A tryptophan on a helix is the landmark of this site on a NADAR domain-containing protein from Gordonia. The site combines mostly nonpolar helical residues with neighbouring loops, and the binder is a nanobody.

Target sequence: MSEHEAINRFRGDHYFLSNFFQVDFEMPVLGRVPSAEHAYQALKADDDRTRRKILDAESPGEAKRLGQSVPVRKDWQVGGRVGAMIQVLAVKFEVPQMAERLQATGCARLVEGNEHHDNFWGDCTCGAAACEERGTNMLGELLMWIRADTGAW

Starting nanobody: EVQLVESGGGVVQPGGSLRLSCAASGFTFRISRDSWVRQAPGKGPEWVSSIFPRLGLILYADSVKGRFTISRDNSKNTLYLQMNSLRPEDTALYYCAKEDLLFIPDLVYSSQGTLVTVSS

Predicted structure:
């Protein structure tokens, strides 16, 4: 289909766009990681012991919980988290099967829609007053950039 | 090895403008984060702005949003910060930083800094 339509939930056939999707890939600094969420949370820390503990988590959800208790790098809140997410997604979508699936989304707008009040990485549609403005959707913006970059030449 | 040399600092009245430059020498990274950081007298470093040149993404600290514009000239490998509507609290040593996001995310090259003084 050549028509453009938004993908506004990363589930079902689009779950591979979620950081929680389990796929093994090799990160230059971290080694093999079982999901983008594991990789992202591990990059919060700058020591190998903490990174290994997070990477050994049984699920992306557990990796996230462990990452919430990590003393973060001092630049994390001022742009470091965007840099970390770029690194993780660029490597994830170099995996051939992931690259093919991302390209198959064509020109669709990609939105990480959620109901848990994440308006930085996604767009919360819960209806609460605090979520009335459209979220930044940084995850979706980065995914669309990677899709365009890998398809350019 | 990457070396960064900044220029453009000086003394300006409140409401004035300055343009800072940061020339980089060495290899261009495939994916980088280029930043301006400032340090006021007796204070710790404060992030000002970043550009992710290959992504076309630009971020600003809330304290400078709408007044400062980060940009880059790829042919000259030079990072810029246009500072308008300057306030006394913008007085600081400004330096640039460059980070390779694909090789070692903790490895950051920094310049020495150029002083900006905003006073009446």

Every structure and outcome here is computed, and none has been checked by experiment. Numbering runs sequentially along each chain, without an antibody scheme. Each trial is compared with the parent sequence, meaning the best design so far.

## Trial 1: R33E

What does reversing the charge of binder R33, in CDR1, do? The starting design has no reliable pose, so this arginine's contacts are unknown.

Prediction: R33E is a poorer predicted binder and is dropped. It has no reliable pose either, so contacts cannot explain the result.

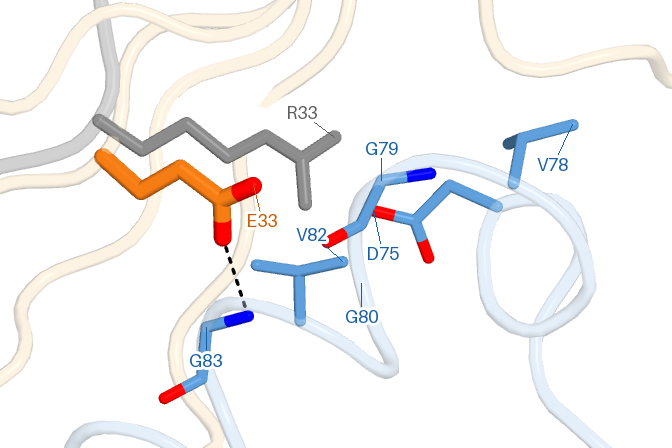
R33E, with the old side chain in grey, the new one in orange, and target residues including D75, V78 and G79 in blue. Only one of the repeated predictions is pictured each time, with dashes for its possible hydrogen bonds; the text counts only contacts that most of the models share.

## Trial 2: L57F

Does an aromatic ring suit binder position 57, in CDR2, where the leucine's partners are unknown?

Prediction: Predicted affinity is essentially unchanged, and L57 stays. The phenylalanine rests against target M138, to no evident advantage.

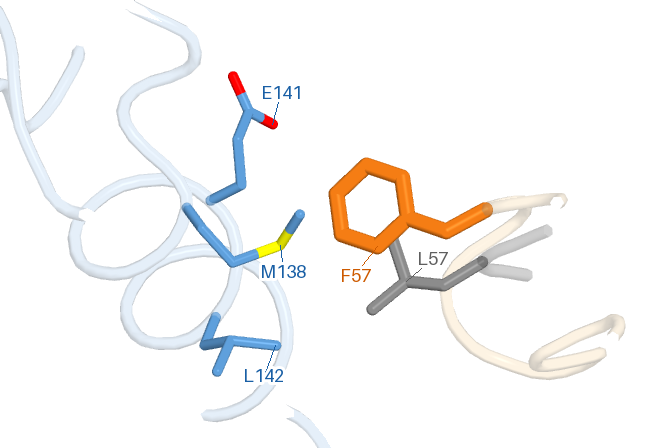
L57F beside target M138, E141 and L142.

## Trial 3: R33F

What if binder R33 trades its charge for a phenyl ring?

Prediction: Predicted affinity falls, so the arginine remains. The variant cannot be placed with confidence, leaving the cause open.

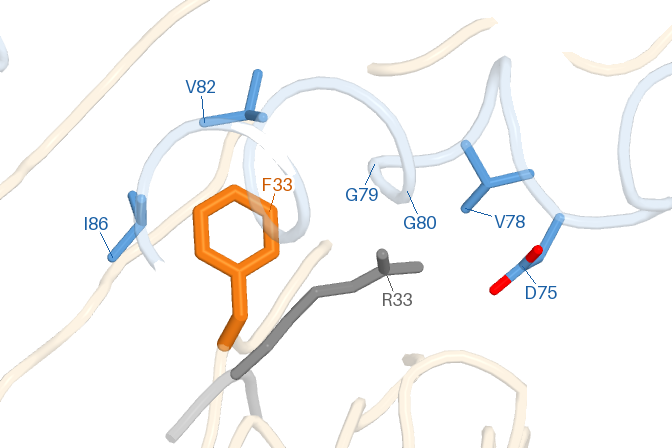
R33F with target D75, V78, V82 and I86.

## Trial 4: R54L

How does leucine compare with binder R54, a CDR2 arginine with no contacts yet assigned?

Prediction: The modelled interface deteriorates, and R54 is retained. Its charge or reach may matter, but no dependable pose shows how.

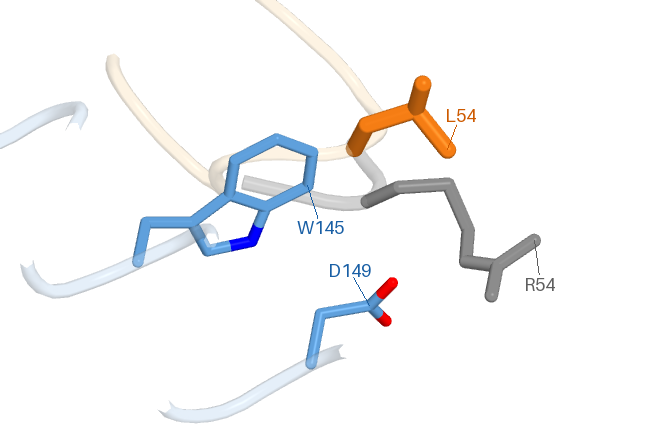
R54L near target W145 and D149.

## Trial 5: R33L

Would a compact aliphatic side chain serve in place of binder R33?

Prediction: This is a poorer predicted binder, again of uncertain placement, and is set aside. Acidic, aromatic and aliphatic replacements all trail arginine, suggesting a role for its positive charge or hydrogen bonding.

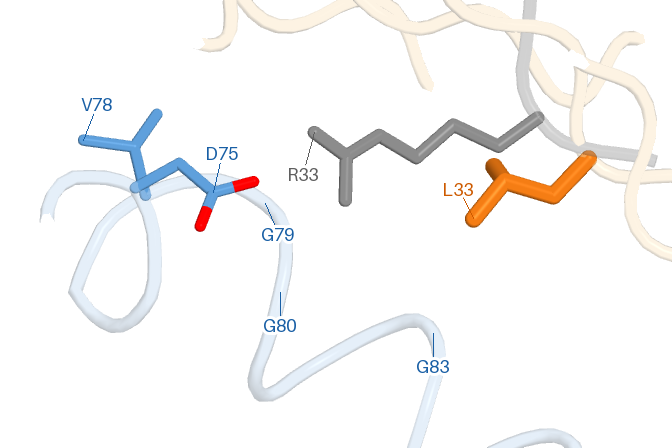
R33L with target D75, V78 and G79.

## Trial 6: R33T and L102F

What comes of pairing a small polar threonine at binder position 33 with phenylalanine at 102, in CDR3? Neither original residue has known partners.

Prediction: Predicted affinity falls, and neither mutation is kept. The result fits a preference for R33, but there is no trustworthy pose and the two effects cannot be separated.

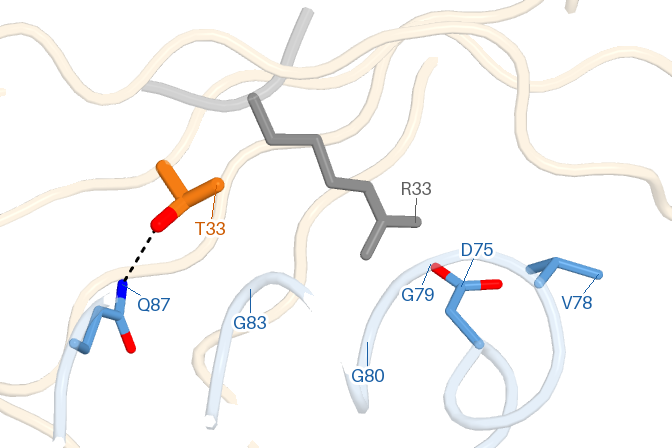
R33T with target D75, V78, G83 and Q87.

## Trial 7: D106P

What happens when proline replaces binder D106, a CDR3 aspartate whose contacts are unknown?

Prediction: Predicted affinity rises, and D106P enters the parent sequence. The binder now has a defined pose, in which P106 only grazes target Q87. So slight a contact explains little; proline may instead help by restricting the loop's backbone or removing an unfavourable charge.

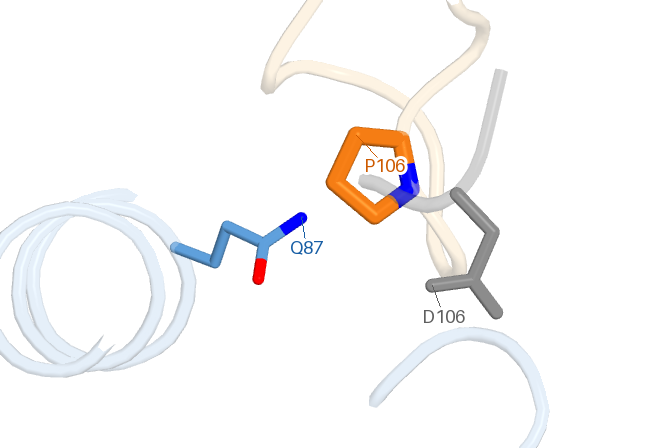
D106P near target Q87, with the old binder laid onto the new pose.

## Trial 8: F52Y

Binder F52, in CDR2, lies against target G79, V82 and I86. What does adding a hydroxyl to its ring do?

Prediction: The modelled interface deteriorates, so F52 stays. The tyrosine variant has no reliable pose. This nonpolar patch probably offers the hydroxyl too little room or no hydrogen-bond partner.

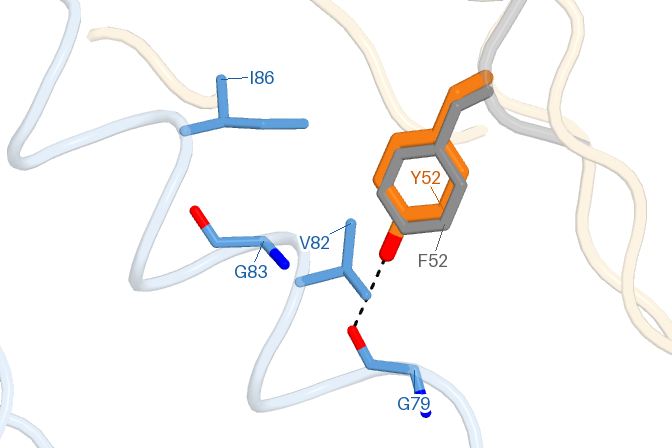
F52Y with target G79, V82, G83 and I86.

## Trial 9: F52Y and I104L

How does the same tyrosine fare alongside I104L? Binder I104, in CDR3, touches target P28, V29 and Q87.

Prediction: The pair makes a poorer predicted binder and is discarded. No contacts can be assigned. F52Y alone could account for the decline, so the effect of shifting the side-chain branch at 104 is unclear.

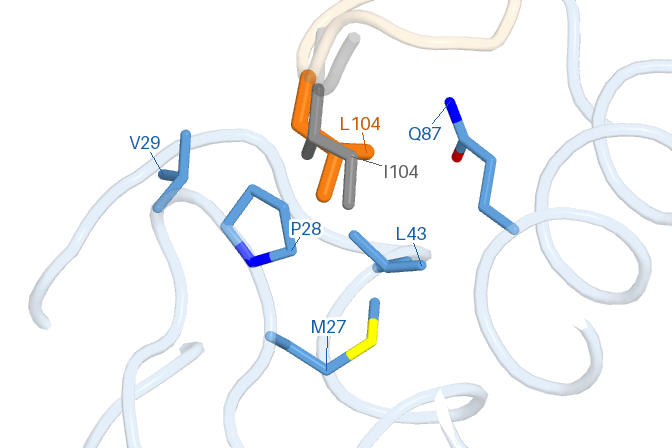
I104L with target P28, V29, L43 and Q87.

## Trial 10: L55N and I104L

What if I104L is combined with asparagine at binder position 55? In the parent sequence, this CDR2 leucine nestles among target I86, L142 and W145.

Prediction: Predicted affinity falls sharply, and both mutations are dropped. The pose becomes uncertain. A polar amide among hydrophobic residues is a plausible cause, though L55N is not tested alone.

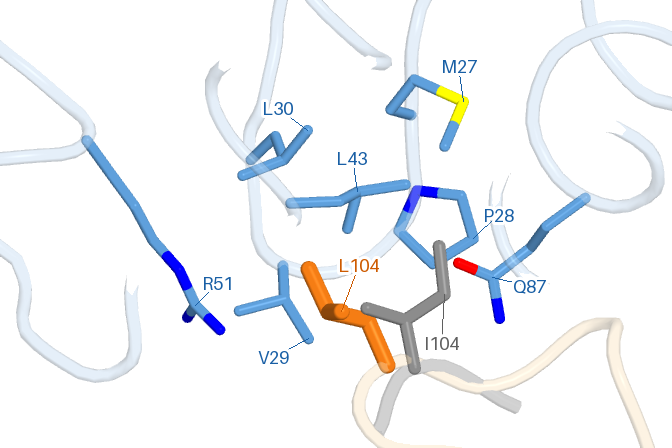
I104L with target M27, P28, V29 and Q87.

## Trial 11: F52S and R54D

Binder F52 covers target G79, V82 and I86. Binder R54 forms a salt bridge with target D149 and meets W145 through packing and a backbone hydrogen bond. What do serine and aspartate do in their places?

Prediction: The variant is a far poorer predicted binder and is not kept. It lacks a dependable pose. Serine presumably gives up the ring's packing while aspartate may repel D149, but their shares are unknown.

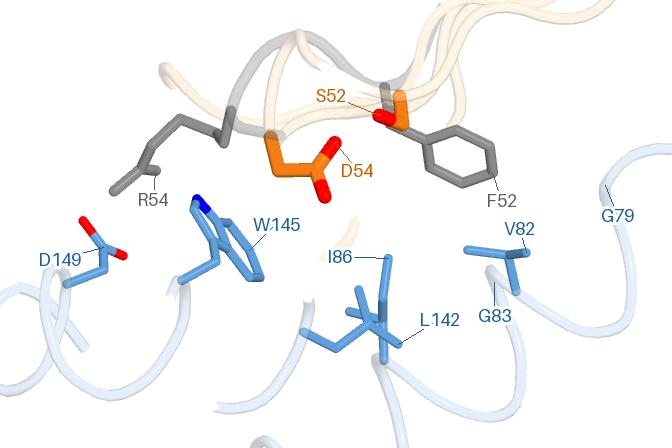
F52S and R54D laid onto the earlier pose, with target V82, I86, W145 and D149.

## Trial 12: L57W

Binder L57 touches target V82 and M138. How does the much larger tryptophan compare?

Prediction: Predicted affinity holds about level, and L57 remains. Tryptophan keeps both contacts and reaches target F120, while binder I104 gains target L43. However, binder R54 loses its hydrogen bond to target W145, and binder L55 leaves target I86. The gains and losses may cancel.

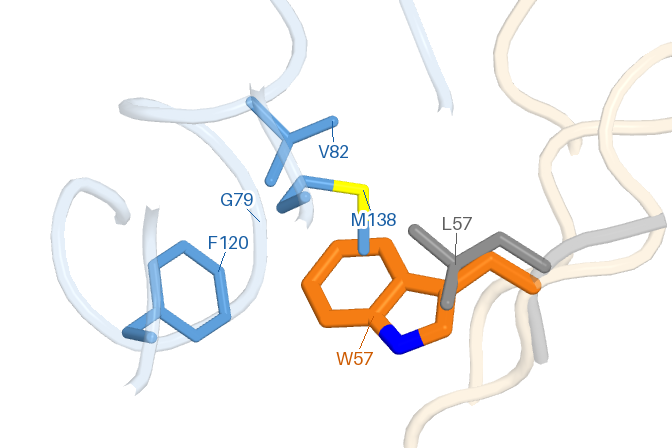
L57W with target V82, F120 and M138.

## Trial 13: L59D

Binder L59, just past CDR2, leans on target V78. What is the effect of an aspartate here?

Prediction: The modelled interface deteriorates, and the leucine is retained. The variant's placement is unreliable. A carboxylate would likely pay to shed water beside valine, which offers no polar partner in return.

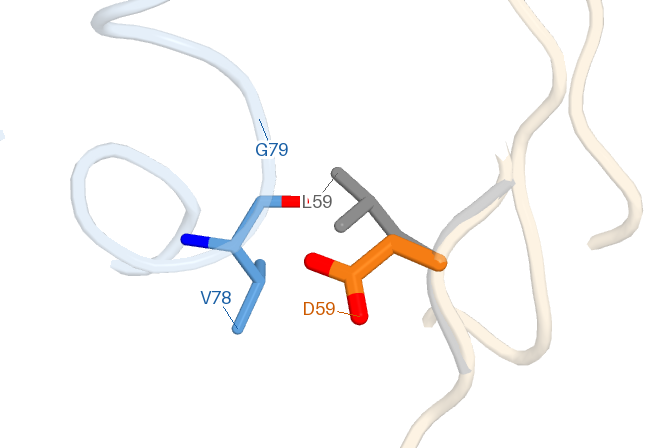
L59D laid onto the earlier pose, with target V78 and G79.

## Trial 14: S50A

Binder S50, at the base of CDR2, makes no consistent target contact. Does removing its hydroxyl matter?

Prediction: S50A is a far better predicted binder and joins D106P in the parent sequence. Alanine sits against target V78. Binder R33, W47 and P105 gain contacts with target D75, K74 and V29, respectively. Lost are the hydrogen bond from binder R54 to target W145 and the contacts of binder L55 and I104 with target I86 and V29. A nonpolar methyl probably lets the loop carrying V78 settle more snugly against the nanobody.

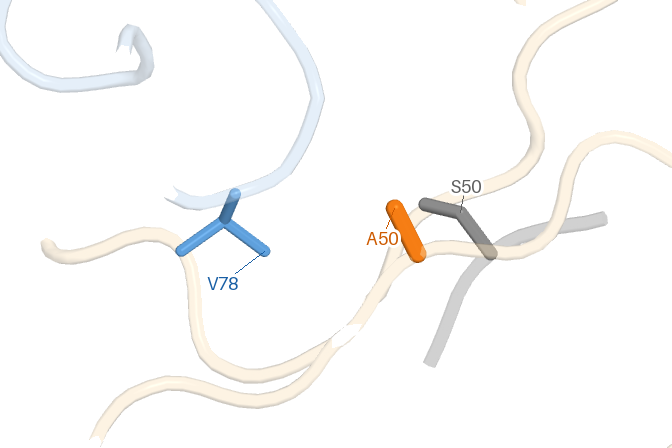
S50A beside target V78.

## Trial 15: L55E

Binder L55 now contacts target L142 and W145. How does glutamate fare there?

Prediction: Predicted affinity falls steeply, so L55 stays. No convincing pose emerges. Together with the variant containing L55N, this suggests that the patch needs a hydrophobic partner.

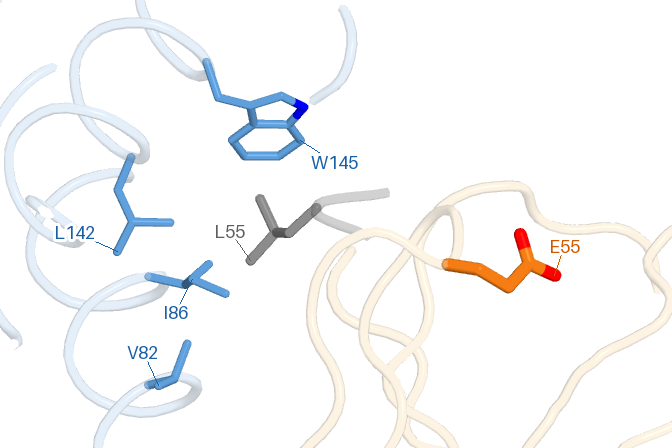
L55E laid onto the earlier pose, with target I86, L142 and W145.

## Trial 16: F103E and P106L

In CDR3, binder F103 makes a backbone hydrogen bond to target Q87, and binder P106 rests against the same glutamine. What follows when they become glutamate and leucine?

Prediction: The modelled interface improves, and both mutations are carried forward. E103 keeps the backbone bond, while L106 only brushes Q87. Binder L101 gains target I86, as binder W47 and I104 lose target K74 and M27. The loop may sit more favourably, but neither mutation can be credited alone. Since proline proves replaceable here, its earlier benefit may have come from removing aspartate.

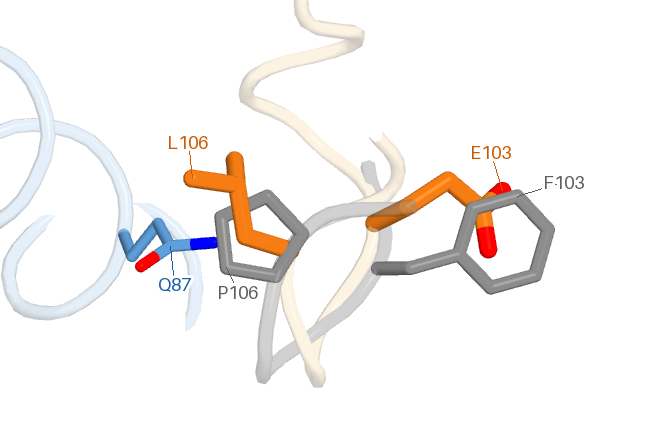
F103E and P106L near target Q87.

## What this target wants

The best design carries S50A, F103E and D106L relative to the start. It is a far better predicted binder, with a confidently modelled interface.

Final sequence: EVQLVESGGGVVQPGGSLRLSCAASGFTFRISRDSWVRQAPGKGPEWVSAIFPRLGLILYADSVKGRFTISRDNSKNTLYLQMNSLRPEDTALYYCAKEDLLEIPLLVYSSQGTLVTVSS

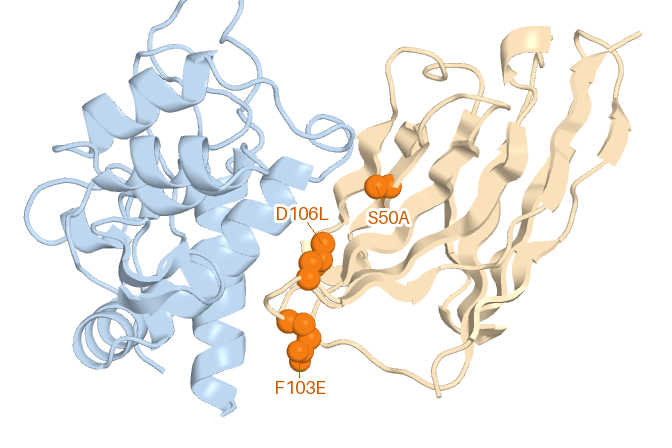
The final complex, with the target in pale blue, the binder in pale orange, and side chains that differ from the start as orange spheres.

The predictions favour a nonpolar centre. Binder W47, A50 and L59 gather around target V78, with alanine much preferred to serine at 50. Binder F52 covers target G79, V82 and I86, binder L55 meets target L142, and binder I31 touches target I86 and W145.

Two binder arginines complement the target's acidic residues. R33 forms a salt bridge with target D75 and a hydrogen bond to the backbone of V78, despite the like charge of target R73 nearby. Binder R30 pairs with target D149, the partner of R54 in an earlier pose.

In CDR3, binder L101, I104 and P105 supply nonpolar contacts to target I86, P28 and V29, respectively. The backbone bond from position 103 to target Q87 forms with either phenylalanine or glutamate. Binder position 57, beside target M138, accepts larger aromatic residues without a predicted gain.

The predictions argue against replacing binder R33 or R54, adding a hydroxyl at 50 or 52, and placing acidic side chains at 55, 59 or 106.